Designing a minibinder against a Spongiactinospora calmodulin-binding protein

The target is a calmodulin-binding protein from Spongiactinospora: MRRIAGRAGAALAAVVLAGTLAPPAQAEVKAYFEFEYPPNAGKWVIKLVEPAKIQHARDLLSGATNADPHVKGWIVKVRAPHNDKWSWHYDPHSITFIARGSRSCDAPPAEVERRLAEVGDTFLPGRIWCPRRSRILREVR

The starting design is a minibinder of 66 residues: NKEELEERLEEIAELAQEFEEMADEWVREHGEPPSPDNPDSAAIFFAVQFLRKRFEELQEEYEELQ

Backbone model:
């Protein structure tokens, strides 16, 4: 049992774990980002709930990366407060950053709105939306 | 073959639509989408996630045959 550095590790881990187990600041991980479909085809807001994806979005905004600048995700056919211009939103757990989307999931947000009843059927199969021209604009509150 | 993939895609999309509708109803009732961290909605979340992943995999295979 002395090879289990758990007791020395527990004292050290208690200090480190107290720092890492102060989770309210980390457990409430969420951030919101506005995107556009250039040149003038609409804007929408996404909610990110994963630290790595939030950092990637911030890196895109700061210019720290140019990789995977576009988004892909699953459409929920219900209005969300963070995306209240539209009758739909991305499921926050489904969002990924990609280099380029397929044509089969590409559409401007106004088309998603206009054809919302067809989403997941004859339009945007699987409810997957991957706006190929999407561009991150800013982090929003 | 191409016809088999089309049939599989249709089957997965149809099944996924049932769970997607449950997810929509969840959002209407609770104000937020199903979450893997909420035991009351986790089954809906994982069912949709699994079916979506299968759909994307088969869709990519189908498009490579085009």

All structures and effects described here come from computation, and none from experiment.

Round 1. The Lys2Ala variant probably binds about as strongly as the starting design, according to the prediction. Position 2 sits at the beginning of the binder's first helix, where neither lysine nor alanine keeps any lasting contact with the target. The starting design remains the running best.

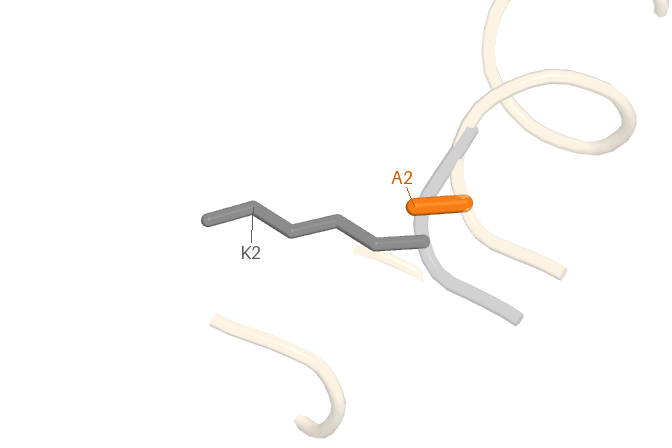
Lys2Ala, with the old side chain in gray and the new one in orange; target residues, blue in close-ups, are too distant to appear here. In every panel, a dashed line is a polar contact in that particular model; the description keeps to bonds found in a majority of the models.

Round 2. Following Arg52Val, the target is expected to be bound worse than by the running best. Arg52, on the binder's second helix, lies against the target's Trp74 and Ile128 and hydrogen-bonds to the backbone of its Gly126. The variant cannot be placed reliably on the target, but a short, branched valine plausibly lacks the reach for those contacts. Arginine stays.

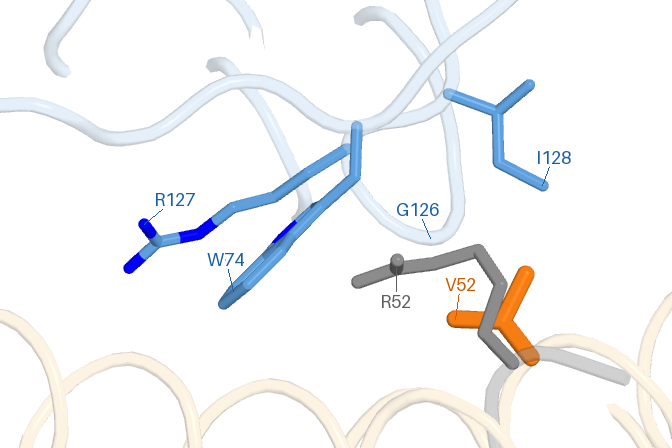
Arg52Val overlaid on the earlier design's pose, with target residues Trp74, Gly126, Arg127 and Ile128.

Round 3. The binder with Pro33Glu is predicted to outbind the running best. In the loop between the binder's helices, Pro33 rests on the target's Pro92. Glutamate keeps that contact and adds a hydrogen bond to the target's His89, which a proline side chain cannot make. The new bond seems to outweigh a lost contact between the binder's Pro36 and the target's His93, and Glu33 is carried forward.

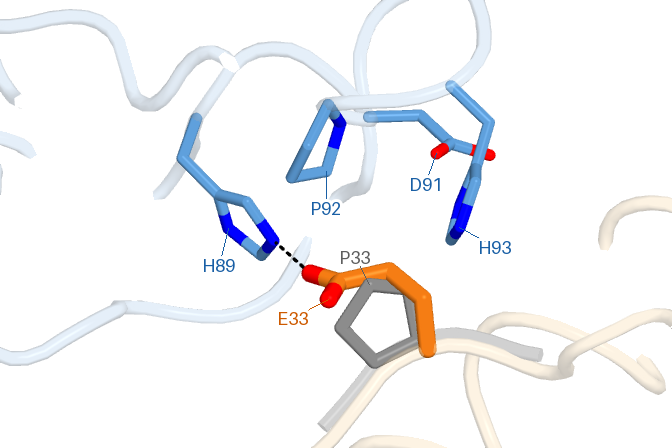
Pro33Glu beside the target's His89, Asp91, Pro92 and His93.

Round 4. Seemingly, the Gln49His variant's modelled affinity for the target is higher than that of the running best. Both side chains reach from the second helix to the target's Trp74, so the contacts alone do not explain the gain. One possibility is that histidine's flat ring fits against tryptophan better than a flexible glutamine does. His49 joins the running best.

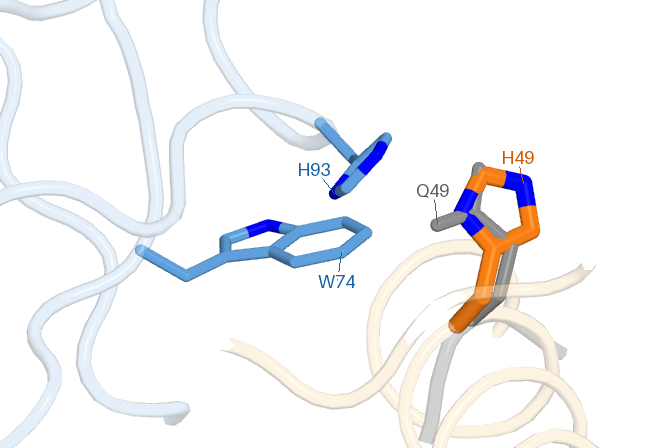
Gln49His with the target's Trp74 and His93.

Round 5. If Arg52Glu is tested, it is predicted to come out far behind the running best. At this stage the binder's Arg52 leans on the target's Trp74 and sits near the target's Arg127, another positive charge. Reversing the charge might look helpful, yet no dependable binding arrangement emerges. Glutamate may be too short and too polar for a place beside a tryptophan ring, and it is dropped.

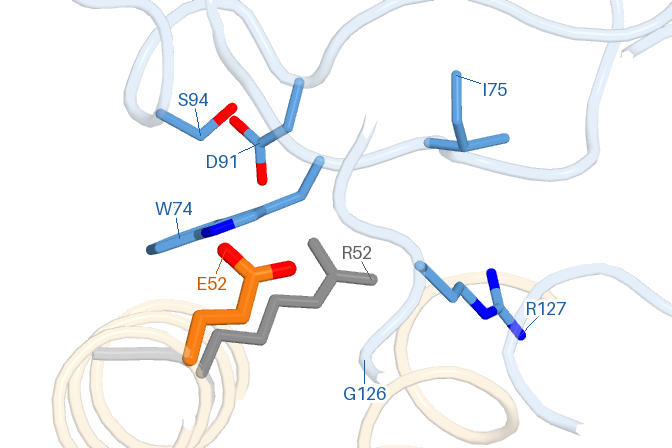
Arg52Glu superimposed on the earlier pose, among target residues including Trp74, Asp91, Ser94 and Arg127.

Round 6. The variant combining Glu21Leu and Glu33Arg probably binds much less strongly, going by the computation, and its position on the target is uncertain. Glu21, on the first helix, only grazes the target's Arg127. The binder's Glu33 touches the target's Pro92 and hydrogen-bonds to His89, despite the nearby negative charge of Asp91. Losing that bond is a reasonable suspect, although the two substitutions cannot be judged separately. Neither is kept.

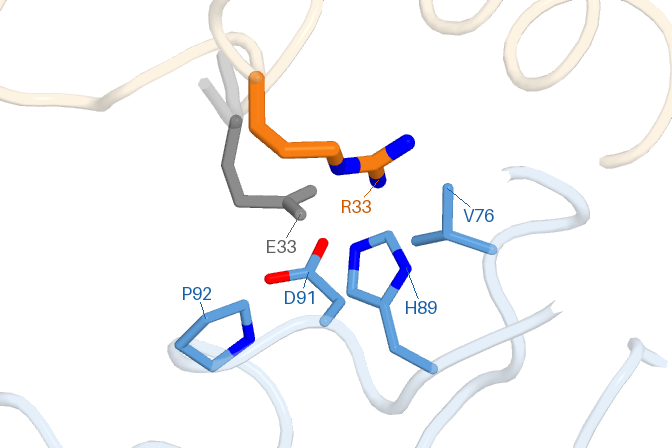
Glu33Arg overlaid on the earlier pose, with the target's Val76, His89, Asp91 and Pro92.

Round 7. Following Glu20Leu, the target is predicted to be bound worse than by the running best. Glu20, on the first helix, forms a salt bridge with the target's Arg127. Leucine lies against both Arg127 and Trp74 but has no charge to offer. The binder also shifts: its Gln17 meets the target's Gly120, its Arg52 moves away from Arg127, and its Phe55 leaves the target's Pro125 and Gly126. The losses apparently outweigh the gains, and Glu20 stays.

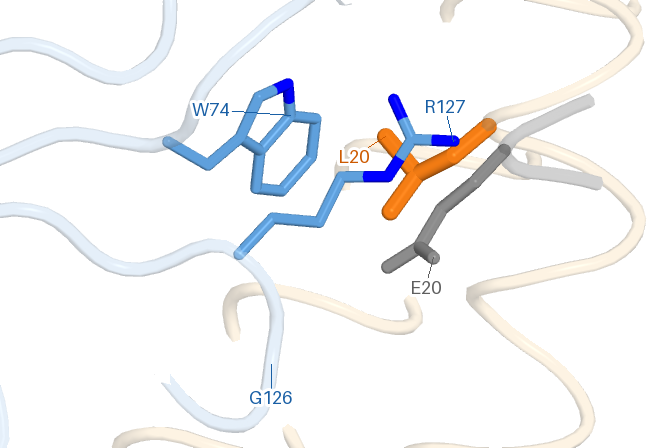
Glu20Leu next to the target's Trp74, Gly126 and Arg127.

Round 8. The binder with Glu21Gln and Asp24Ala underperforms the running best in the prediction. Asp24 ties the first helix to the target through a salt bridge with Arg127 and a hydrogen bond to the backbone of Lys77. Alanine makes neither and merely brushes the target's Val76 and Val78. Position 21 gives up only a marginal contact with Arg127, making Asp24Ala the likelier cause, though it is not tried alone. Both substitutions are discarded.

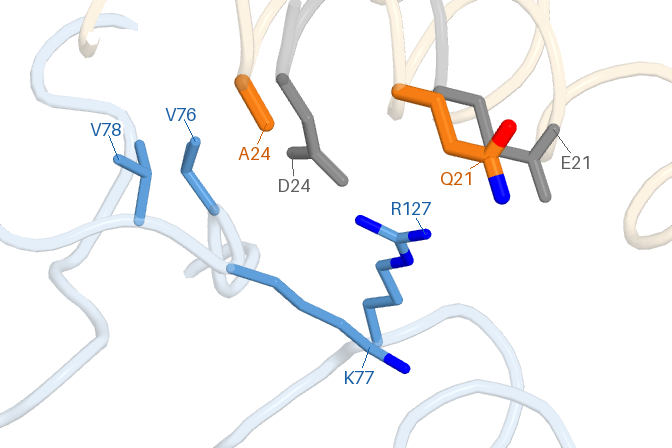
Asp24Ala and Glu21Gln, with target residues Val76, Lys77, Val78 and Arg127.

Round 9. The Ala13Lys variant's computed affinity appears higher than that of the running best. Ala13, on the first helix, has no consistent partner, whereas the longer, positively charged lysine forms a salt bridge with the target's Asp121. The binder's Arg52 also ceases to sit near the like charge of the target's Arg127, which may contribute. Lys13 is carried forward.

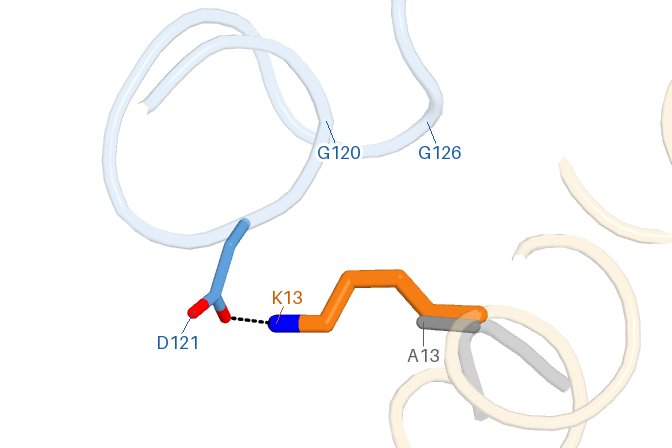
Ala13Lys with the target's Gly120, Asp121 and Gly126.

Round 10. If Glu20Leu is tested with Lys13 now in place, it is expected to come out behind the running best. Here the binder's Glu20 already touches both Trp74 and Arg127 of the target. Leucine touches the same pair, so it appears to surrender the salt bridge to Arg127 without finding a new partner. The running best is unchanged.

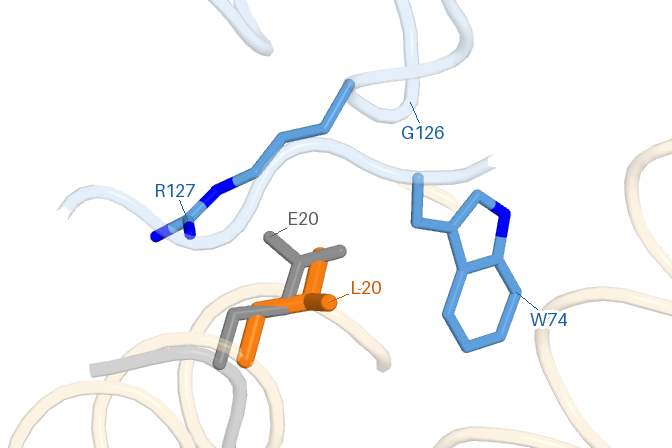
Glu20Leu shown against target residues Trp74, Gly126 and Arg127.

Round 11. The Lys13Glu variant probably binds less strongly, as modelled. The salt bridge to the target's Asp121 disappears, and glutamate only skims the target loop at Gly120, Asp121, Pro125 and Gly126. Since both alanine and glutamate trail lysine, a positive charge that can reach Asp121 seems to be what counts here. Lys13 stays.

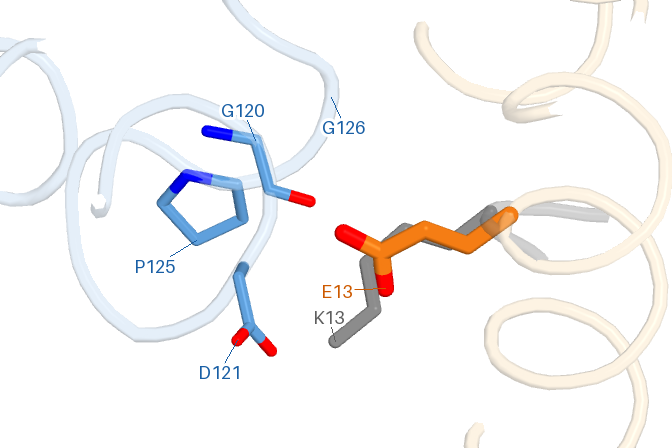
Lys13Glu near the target's Gly120, Asp121, Pro125 and Gly126.

Round 12. Following Arg52Met, the target is expected to be bound better than by the running best. The binder's Arg52 now contacts the target's Trp74 and Ser94, while methionine settles against Trp74, Gly126 and Ile128. This largely nonpolar patch seems to prefer a long, flexible, uncharged side chain. That reading fits the other residues tried: valine is nonpolar but short, glutamate is charged, and arginine has the length but ends in a charge. Met52 is adopted.

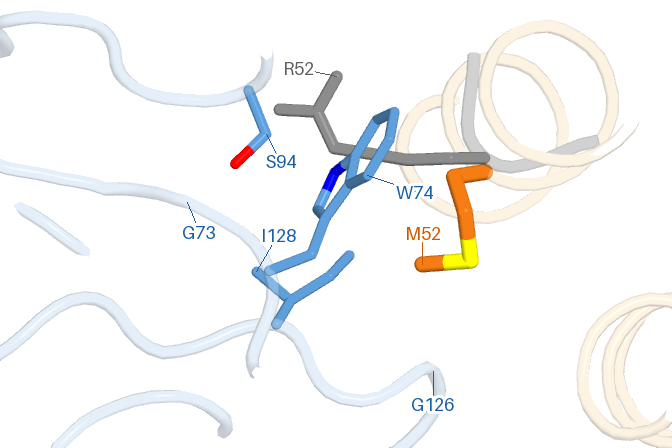
Arg52Met among the target's Gly73, Trp74, Ser94, Gly126 and Ile128.

Round 13. The binder with Asp24Glu is computed to underperform the running best. Glutamate preserves the hydrogen bond to the target's Lys77 backbone and the contacts with Lys77 and Val78, but loses the salt bridge to Arg127. Elsewhere, the binder's Gln17, Val27 and Glu56 lose contacts, and its Glu33 approaches the like charge of the target's Asp91. One extra methylene group seems enough to upset the fit, even with the charge conserved. Asp24 is retained.

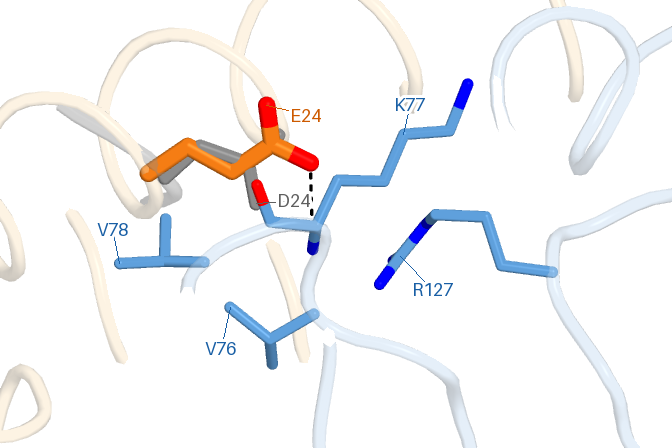
Asp24Glu with the target's Val76, Lys77, Val78 and Arg127.

Round 14. Seemingly, the Glu21Val variant's predicted affinity is about the same as that of the running best. Glutamate and valine each make only glancing contact with the target's Arg127. That two such different side chains perform alike suggests that position 21 contributes little to the interface. The substitution is not taken up.

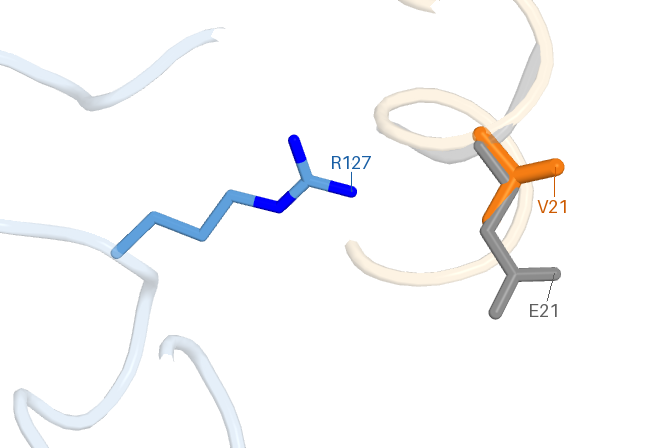
Glu21Val alongside the target's Arg127.

Round 15. If Glu56Pro is tested, the prediction is that it should finish far behind the running best. Glu56, on the second helix, rests against the target's Lys72 and Ile128, and proline holds on to neither. The binder's His49, Met52 and Phe55 also lose their respective contacts with the target's Trp74, Gly126 and Ile128, although its Glu20 and Ala23 pick up Trp74. Proline lacks the backbone hydrogen that a helix relies on, so it may disturb this whole stretch. It is rejected.

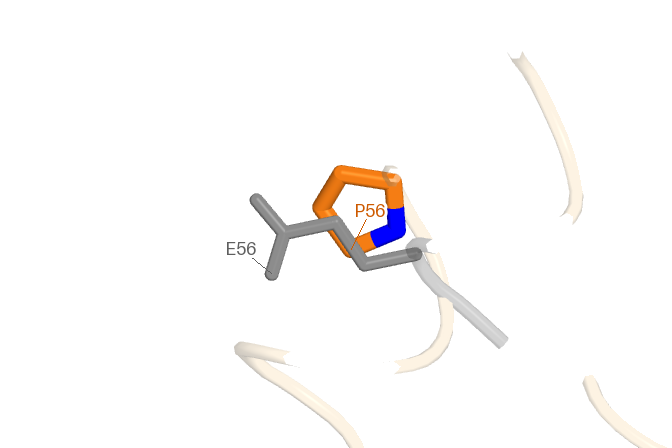
Glu56Pro, with the old binder overlaid on the new pose and no target residue near enough to draw.

Round 16. The variant combining Glu20Leu and Glu56Gln probably binds more strongly, according to the prediction. The binder's Leu20 gives up the salt bridge to the target's Arg127 but still touches that residue and adds Trp74. Gln56 keeps the target's Ile128 while releasing Lys72, and the binder's Gln17 comes to rest on the target's Gly120. Glu20Leu alone falls behind in rounds 7 and 10 with the same leucine partners, so its own contacts do not explain the reversal. Gln56, the intervening Met52 or both may matter, and neither new substitution can take the credit alone. Both are kept.

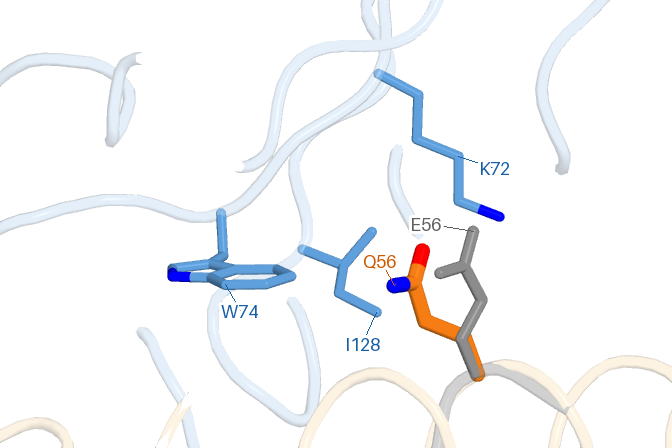
Glu56Gln, with the old binder overlaid on the new pose, beside the target's Lys72, Trp74 and Ile128.

The best design overall carries Ala13Lys, Glu20Leu, Pro33Glu, Gln49His, Arg52Met and Glu56Gln. Its complex is modelled with confidence, and it is predicted to bind far better than the starting design.

Its sequence is: NKEELEERLEEIKELAQEFLEMADEWVREHGEEPSPDNPDSAAIFFAVHFLMKRFQELQEEYEELQ

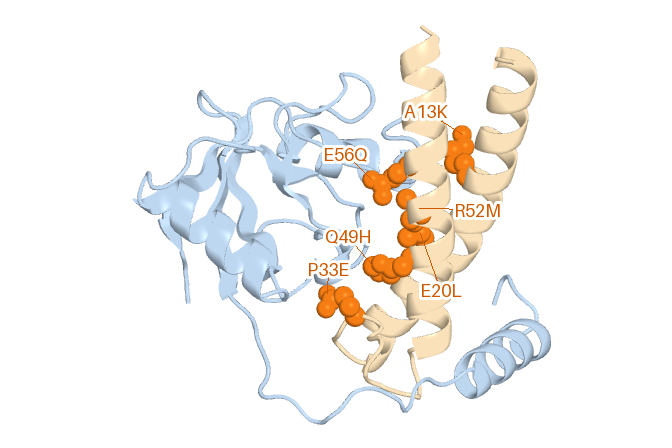
The whole final complex, with the target in pale blue, the binder in pale orange and the side chains that differ from the start as orange spheres.

The predictions favor a binder that covers the target's Trp74 and Ile128 with mostly uncharged side chains. The binder's Leu20, Val48, His49 and Met52 gather around Trp74, while Met52, Phe55 and Gln56 meet Ile128. Position 52 does best with a long, nonpolar residue, and position 49 prefers histidine to glutamine. Leucine at position 20 comes out ahead only in the company of Met52 and Gln56; in the earlier settings, a glutamate paired with the target's Arg127 does better.

Around that center, the predictions favor well-matched polar partners: lysine at binder position 13 for the target's Asp121, aspartate at 24 for Arg127 and the Lys77 backbone, and glutamate at 33 for His89. The final model also sets the binder's Val27 against the target's Val76 and Val78, Phe45 against His93, Glu60 with Lys72, and Glu63 with Ser102 and Ser104, though no round probes those positions. Binder positions 2 and 21 seem tolerant of the single substitutions tried.

The choices to avoid in the binder, as far as these predictions go, are a negative charge at 13 or 52, a short, branched residue at 52, a longer acid at 24 and proline in the helix at 56. Alanine at 24 and arginine at 33 are also suspect, although each appears only alongside another substitution.